# Design review: an antibody Fv against a Phyllobacterium DUF982 domain-containing protein

Target sequence: MRDLPFPYVTIETEQLGGTRNISSVEEAADFLEMYWPIKKGEKFVEAKQACIEALEGKIMCTAARSAFIEAAKEADIYVAEKRL

Starting heavy (HC) and light (LC) variable domains, each numbered sequentially: VH: QVQLQQSDAELVKPGASVKISCKASGYTKTGNRMHWAKQKPEQGLEWIGYINLNSGTIKYNEKFKGKATLTADKSSSTAYMQLNSLTSEDSAVYFCKRTGDDHWGQGTTLTVSS VL: DIQMTQSPASLSVSVGETVTITCRASENVGLNLAWYQQKQGKSPQLLVYAVSKLADGVPSRFSGSGSGTQYSLKINSLQSEDFGSYYCQHSADTPYTFGGGTRLEIK

Structure prediction before any mutation:
């Protein structure tokens, strides 16, 4: 299983009832591909690549999580994250 | 119970400006974006833009830049849309809708009449 | 801008019939597609989100499907309360454009 869990990140979505907690690299990758509100931007591209690399075992899942948070802020959908 | 209450219908002359309000009450756990849409009589819906009530970020449909100005008062949970240089083409019902709500505001009818 | 082409523009049908309304997007919108129902004189209400998820309280006779650029709303066994207008809307990229709408009228 390539889920690669991480402490949740809460994001805003139009299509999923307002907010959603994303708690794995696989979930983040799916969201970036299927649900992202603005499919462009430096942090969006970096987050897609980071999720791929984490699923391939090349970087830590926490690095992909950090990239996902930055992409969410760029797209203006970031709400909160679970404190470590 | 969450509700979006819009300001009353407006009858105005061409060239004037109007400011429509949308107040959220009972809100606890939904999205931060307040969207606005236009619907002319017996016509479809046009997306105007949104304002993020938390961050203040605004996105406009390019068609409405210069016509509409979105603002918000975070302390009162109220969003505003100002429409400038009104013409008969601006006569419509204007709706607000918050991300995550199943229901829209009740609509504000704007009539621009010479 | 992503264009949403909705068809048919209007449809006259009887209670008990099944209808399909379609929306075509000018580019891939993924799961960022919703359907709204608007009864005459009322505000729109969310019917379907994420292509196929029913909003709370929406009867199971409604179903959404599609992917990529082609999306459909199906209404099985129409009821009298289903008459009104239907709109698709994407949320893939701003502007979040609506389809042109479908007016569903009693025959």

All structures here were modelled, and every effect on binding is a prediction rather than a measurement.

## Round 1: HC Thr99Asn + LC Gly30Lys + LC Ala92Ser

HC Thr99 in CDR-H3 hydrogen-bonded to target Glu14. LC Gly30 had no steady contact, and LC Ala92 grazed target Pro37 and Ile38. The model suggested that the replacements left affinity higher than at the start, and the variant became the working design.

The pose shifted, and HC Asn99 bonded to target Glu12 instead. LC Lys30 brushed target Gln15, while LC Ser92 made no steady contact. The longer amide may have suited this acidic patch, but its contribution was not isolated.

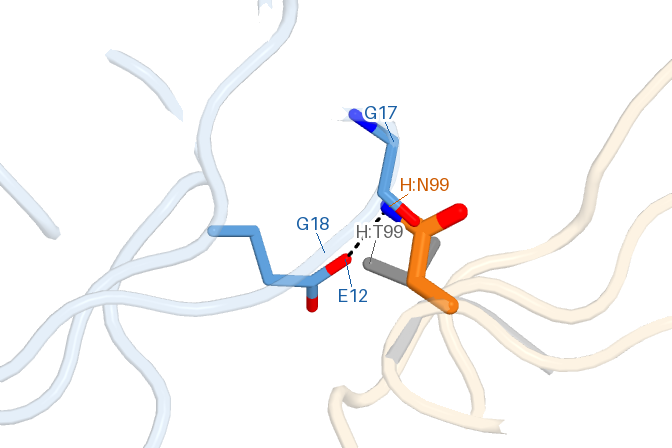
HC Thr99Asn near target Glu12, Gly17 and Gly18, with the old binder laid onto the new pose (old side chain gray, new orange, target blue). In every panel, a dashed line is a polar contact in that particular model; the description keeps to bonds found in a majority of the models.

## Round 2: HC Asn52Asp + HC Ser55Glu

Both original CDR-H2 residues hydrogen-bonded to target Asp76. In silico, the variant's affinity declined sharply relative to the working design.

No reliable binding mode emerged. Two hydrogen-bond donors had become carboxylates beside a target carboxylate, so repulsion was the likely cause.

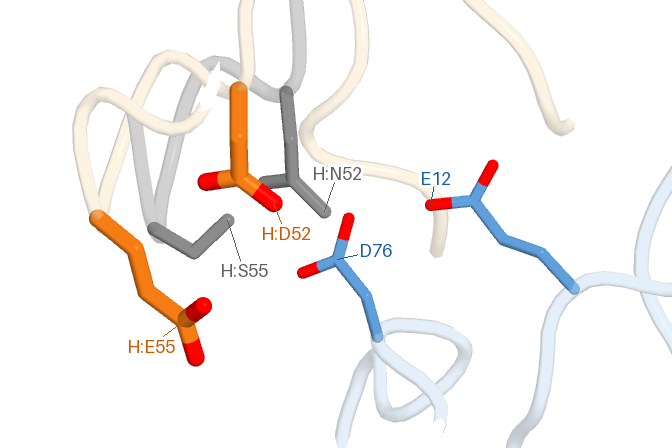
HC Asn52Asp + Ser55Glu laid onto the earlier pose, near target Glu12 and Asp76.

## Round 3: HC Thr30Ile + HC Thr57Glu + LC Ser91Gly

HC Thr30 grazed target Thr19 and Val79, HC Thr57 rested against target Asp76, and LC Ser91 bonded to the backbone of target Glu14. The prediction was that, if tested, this variant would come out far behind the working design.

It could not be placed with confidence. Another acid beside target Asp76 was a plausible cause, as was the loss of the serine hydroxyl.

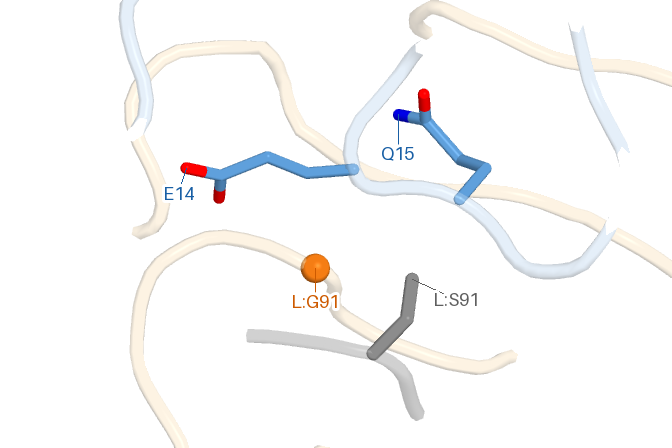
LC Ser91Gly near target Glu14 and Gln15.

## Round 4: HC Asp101Leu + LC Asp56Pro

Neither aspartate, in CDR-H3 and CDR-L2 respectively, had a steady target contact. The pair deserved attention because it greatly improved predicted binding, and both replacements were carried forward.

In a shifted pose, LC Pro56 settled against target Leu16 and HC Leu101 touched it lightly. HC His35 regained a bond to target Glu14, and HC Tyr50 gained one to target Asp76. Nonpolar side chains probably suited the leucine better, and shedding two negative charges may have eased the approach to an acidic surface.

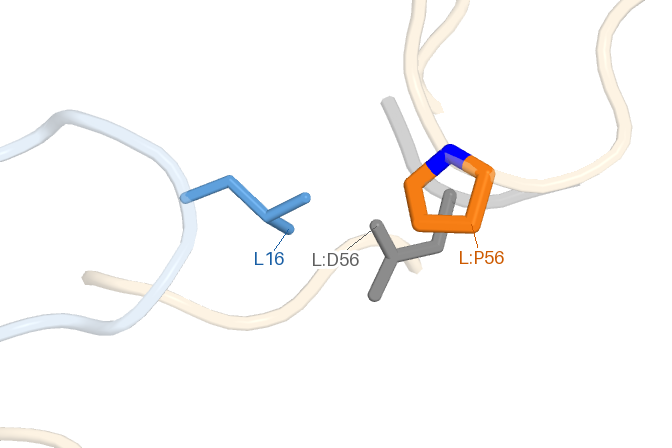
LC Asp56Pro beside target Leu16, with the old binder laid onto the new pose.

## Round 5: HC Ser55Asp + LC Tyr96Phe

HC Ser55 bonded to target Asp76, and LC Tyr96 in CDR-L3 to the backbone of target Pro37. Within the binder, these changes greatly decreased predicted affinity, so the working design stood.

The model found no dependable pose. An acid at HC 55 likely repelled target Asp76, as in round 2, and phenylalanine lacked the hydroxyl needed for the backbone bond.

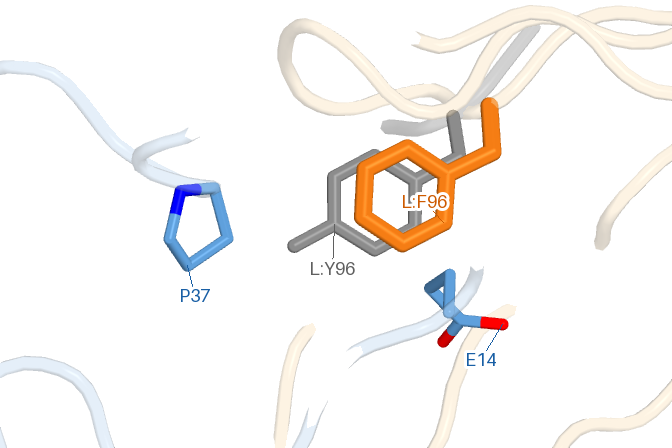
LC Tyr96Phe near target Glu14 and Pro37.

## Round 6: LC Lys30Gly + LC Asn32Leu

In CDR-L1, Lys30 by now formed a salt bridge and a backbone hydrogen bond with target Glu33 and lay against target Met34. LC Asn32 contacted target Tyr35 and bonded to the backbone of target Trp36. The model suggested that the replacements left affinity far lower than before.

LC Gly30 made no steady contact, and LC Leu32 kept only the contact with target Tyr35. Backbone bonds from LC Leu31 to target Met34 and from HC Gly100 to target Gly17 also disappeared. The two polar side chains had probably held the loop in register.

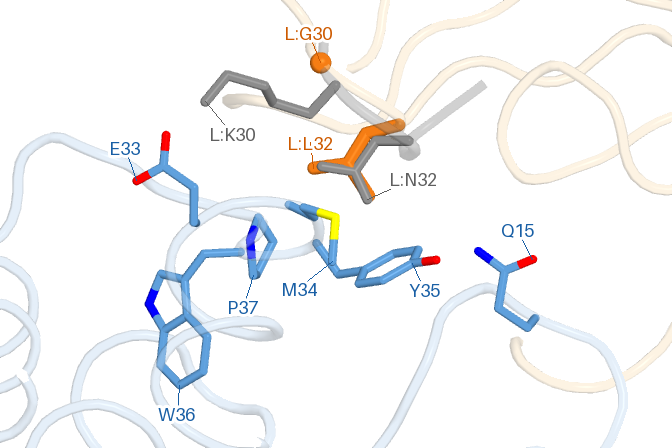
LC Lys30Gly + Asn32Leu near target Gln15 and Glu33 through Pro37.

## Round 7: HC Arg33Ile + HC Tyr50Asn

HC Arg33 in CDR-H1 formed a salt bridge with target Glu14 and bonded to the backbones of target Ala75 and Asp76. HC Tyr50 also bonded to Asp76. In silico, the variant's affinity fell well below that of the working design.

The pose moved, leaving HC Ile33 against target Glu12 and Glu14 and HC Asn50 bonded to Glu14. Isoleucine could neither balance those charges nor link the two target segments, which likely contributed.

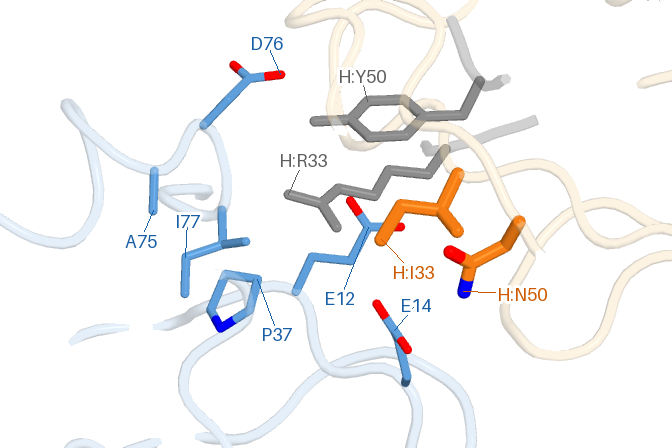
HC Arg33Ile + Tyr50Asn near target Glu12, Glu14, Ala75 and Asp76.

## Round 8: HC Leu101Tyr + LC Leu31Phe

HC Leu101 grazed target Leu16. LC Leu31 lay against target Met34 and Tyr35, with a backbone-to-backbone bond to Met34. In a test, this variant would be expected to come out about level with the working design, and it was not adopted.

Both aromatics kept the contacts of the leucines. These positions apparently had room for rings but gained little from them.

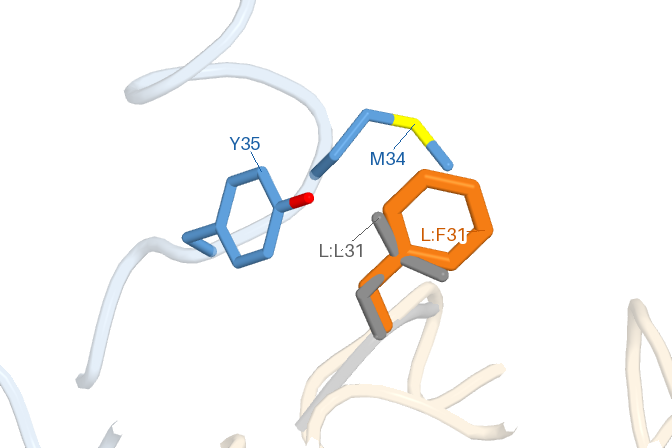
LC Leu31Phe beside target Met34 and Tyr35.

## Round 9: HC Asn99Thr + LC Ser92Tyr

HC Asn99 bonded to target Glu12 and the Thr13 backbone while resting on Glu14. LC Ser92 bonded to target Lys39. The pair was informative because it impaired predicted binding relative to the working design.

HC Thr99 contacted only target Glu14, and LC Tyr92 lay against target Lys39 without a hydrogen bond. LC Asn28 and Asn32 also lost bonds to the target. The result fitted a preference for asparagine at HC 99, although the tyrosine could equally have been responsible.

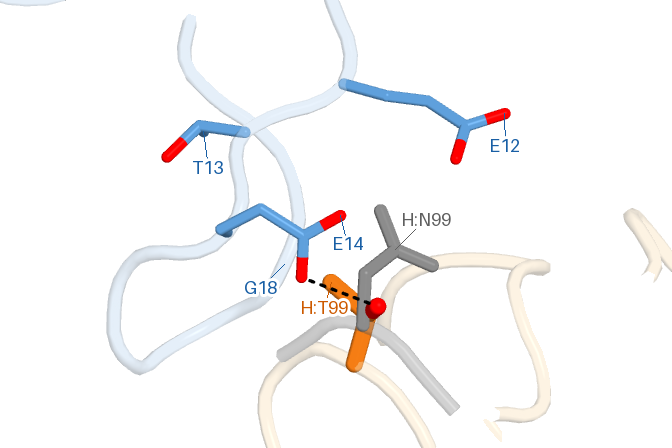
HC Asn99Thr near target Glu12, Thr13, Glu14 and Gly18.

## Round 10: HC Thr30Ser + HC His35Asp + LC Ser92Glu

HC Thr30 skimmed target Gly17 through Thr19, HC His35 bonded to target Glu14, and LC Ser92 bonded to target Lys39. Together, the changes decreased the binder's predicted affinity and were dropped.

HC Ser30 stayed peripheral, HC Asp35 had no steady contact, and HC Arg33 lost its bonds to the backbones of target Ala75 and Asp76. LC Glu92 touched target Lys39 without forming a salt bridge. Putting an acid near target Glu14 was probably costly.

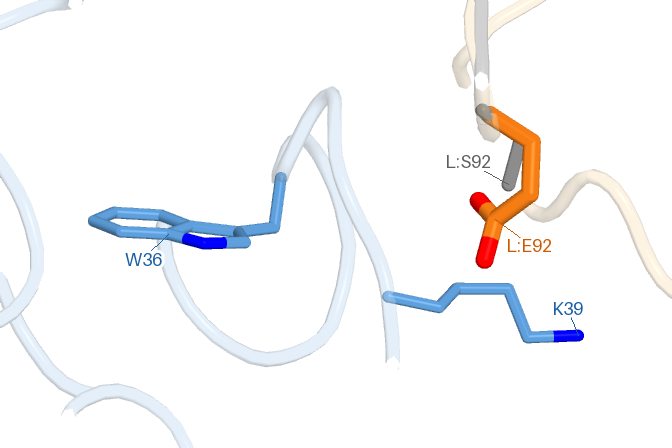
LC Ser92Glu near target Trp36 and Lys39.

## Round 11: HC Arg33Gln + LC Ser91Gly

HC Arg33 linked target Glu14 to the backbones of Ala75 and Asp76, and LC Ser91 rested against the same glutamate. The model suggested that this pair left affinity much lower than the working design's.

No credible pose was found. Glutamine could donate hydrogen bonds but lacked arginine's charge and reach. However, LC Ser91Gly had also featured in round 3, so either replacement could have been the cause.

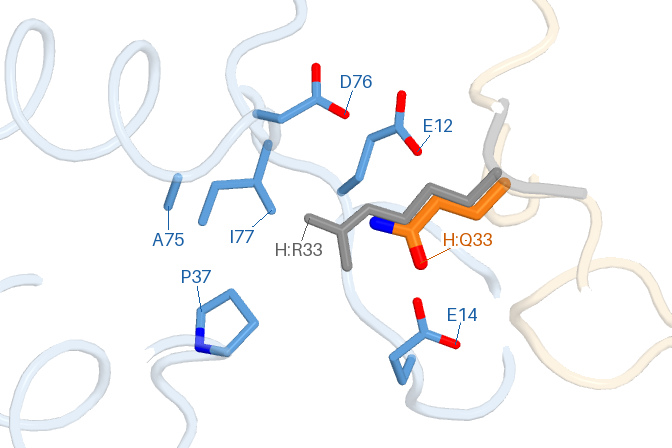
HC Arg33Gln laid onto the earlier pose, near target Glu12, Glu14, Ala75 and Asp76.

## Round 12: HC Thr30Asp + LC Lys30Gly + LC Asn32Leu

HC Thr30 lightly touched target Gly17 through Thr19, while LC Lys30 and Asn32 held target Glu33 through Trp36. In silico, affinity dropped steeply relative to the working design.

The binding mode was unresolved. The two LC replacements had produced a large predicted loss in round 6, so little could be concluded about the added aspartate.

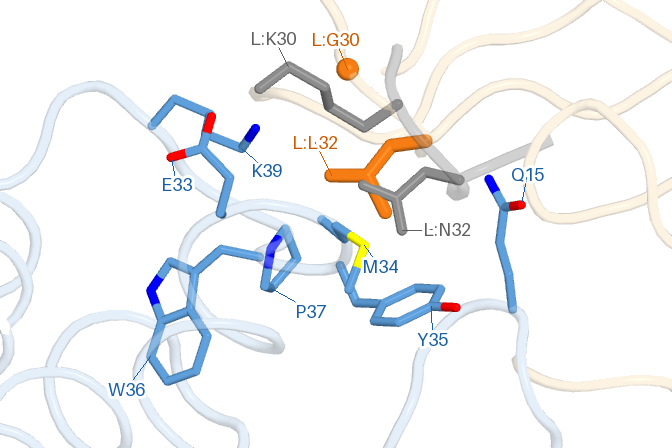
LC Lys30Gly + Asn32Leu near target Gln15, Glu33 through Pro37, and Lys39.

## Round 13: LC Ala50Val + LC Lys53Arg

In CDR-L2, the backbone of Ala50 bonded to target Gln15, and Lys53 brushed target Tyr35. Were it tested, the variant would be expected to trail the working design.

LC Val50 leaned on target Tyr35 and lost the Gln15 bond, while LC Arg53 remained marginal. The branched valine may have been too bulky to let the backbone approach.

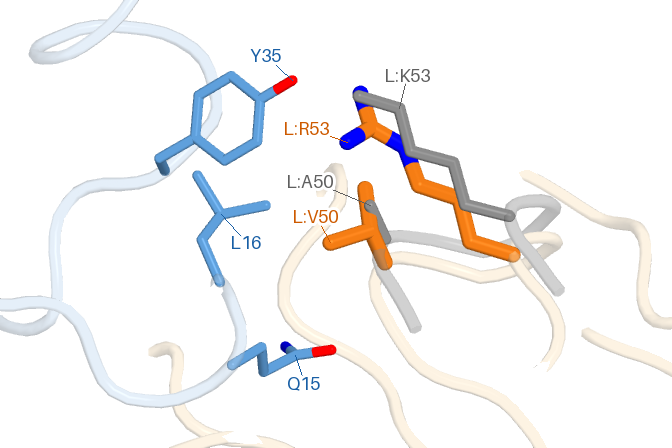
LC Ala50Val + Lys53Arg near target Gln15, Leu16 and Tyr35.

## Round 14: HC Tyr50Arg + LC Asn28Gly

HC Tyr50 bonded to target Asp76, and the backbone of LC Asn28 bonded to target Lys39. The variant merited a look because it severely impaired predicted binding.

LC Gly28 kept the backbone bond, and HC Arg50 formed a salt bridge with target Asp76. However, HC Ser55 lost its bond to Asp76, and HC Arg33 lost its bonds to the Ala75 and Asp76 backbones. The new charge pair seemed to come at the expense of an existing network.

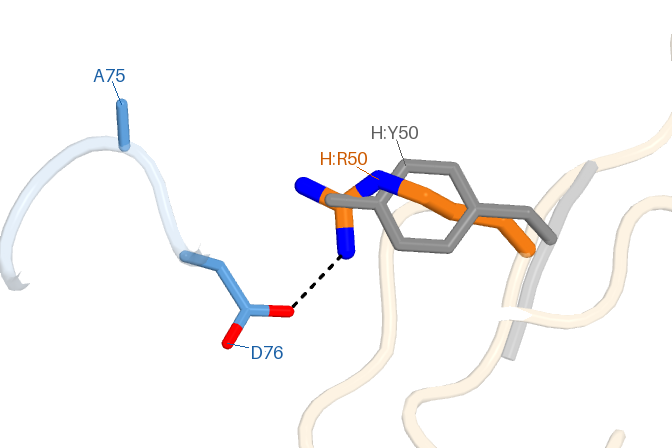
HC Tyr50Arg beside target Ala75 and Asp76.

## Round 15: HC Asp102Leu + LC Thr94Tyr

HC Asp102 in CDR-H3 grazed target Leu16, and LC Thr94 in CDR-L3 grazed target Pro37. These changes increased the binder's predicted affinity, and both entered the working design.

HC Leu102 packed against target Leu16 and LC Tyr94 against target Ile38. HC Asn99 and LC Asp93 gained bonds to the backbones of target Gly18 and Lys39, respectively. As in round 4, covering nonpolar target side chains was the likely benefit.

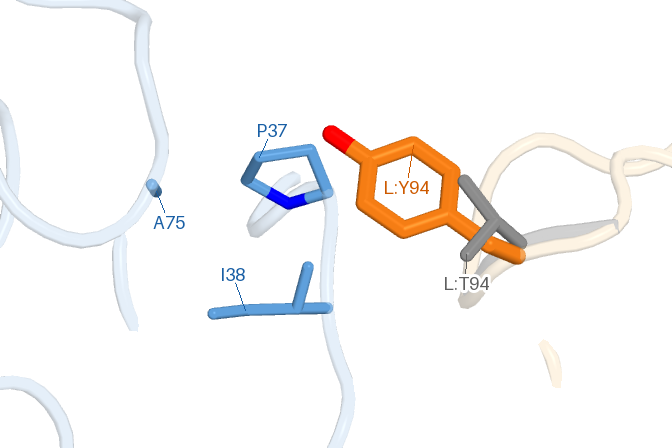
LC Thr94Tyr near target Pro37, Ile38 and Ala75.

## Round 16: HC Gly31Pro + LC Lys53Tyr + LC Ser91Tyr

HC Gly31 skimmed target Glu12 and Gly17 through Thr19. LC Lys53 brushed target Tyr35, and LC Ser91 rested on target Glu14. The model suggested that the replacements left affinity far below the working design's.

HC Pro31 pressed against target Glu12 and Gly18, LC Tyr53 had no steady contact, and LC Tyr91 stayed on target Glu14. HC Asn32, His35 and Ser55 each lost a contact. Proline's rigidity or crowding at LC 91 may have disturbed the fit, but the contacts did not settle which.

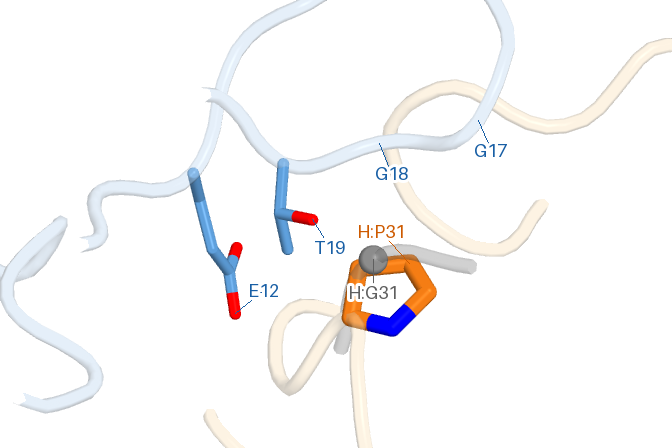
HC Gly31Pro near target Glu12, Gly17, Gly18 and Thr19.

## Round 17: HC Gly100Leu + HC Leu102Arg + LC Tyr94Phe

HC Gly100 made a backbone-to-backbone bond with target Gly17, HC Leu102 covered target Leu16, and LC Tyr94 covered target Ile38. In silico, affinity declined sharply relative to the working design.

HC Leu100 touched target Glu14 through Gly17 but lost the backbone bond, and HC Arg102 had no steady contact. LC Phe94 kept its contact with target Ile38, so the HC replacements were the likelier cause.

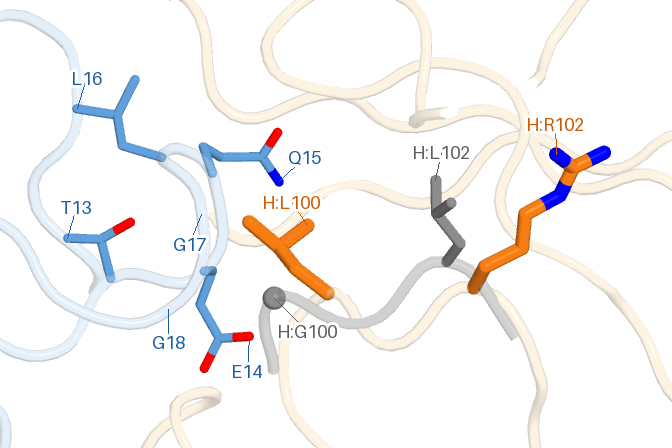
HC Gly100Leu + Leu102Arg near target Thr13 through Gly18.

## The final design and what the target wants

The best design came from round 15. It carried HC Thr99Asn + Asp101Leu + Asp102Leu and LC Gly30Lys + Asp56Pro + Ala92Ser + Thr94Tyr. Its interface was modelled with confidence, and its predicted binding was far better than the start's.

Final sequences: VH: QVQLQQSDAELVKPGASVKISCKASGYTKTGNRMHWAKQKPEQGLEWIGYINLNSGTIKYNEKFKGKATLTADKSSSTAYMQLNSLTSEDSAVYFCKRNGLLHWGQGTTLTVSS VL: DIQMTQSPASLSVSVGETVTITCRASENVKLNLAWYQQKQGKSPQLLVYAVSKLAPGVPSRFSGSGSGTQYSLKINSLQSEDFGSYYCQHSSDYPYTFGGGTRLEIK

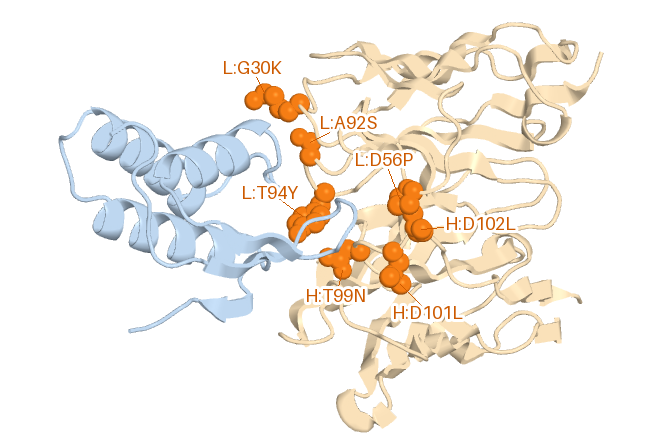
The final complex, with the target pale blue, the binder pale orange and side chains that differ from the start as orange spheres.

Every round combined replacements, so preferences at single positions remain inferences. The predictions favor positive charges and hydrogen-bond donors around target Glu12 and Glu14, supplied by HC Asn32, Arg33, His35, Lys97 and Asn99. At target Asp76, they favor the neutral donors HC Tyr50, Asn52, Ser55 and Thr57. Along target Glu33 through Lys39, they favor LC Lys30 for its charge, a leucine or phenylalanine at LC 31, and polar groups at LC Asn32 and Tyr96 to bond to the backbone.

The predictions also favor nonpolar cover for target Leu16, from LC Pro56 and HC Leu102 with Leu101 nearby, and an aromatic at LC 94 for target Ile38. Small residues appear best where the chains approach closely: glycine at HC 31 and 100, alanine at LC 50 and serine at LC 91.

The predictions argue against acids facing target Glu14 or Asp76, charged residues beside target Leu16, and any added bulk or salt bridge that displaces existing hydrogen bonds.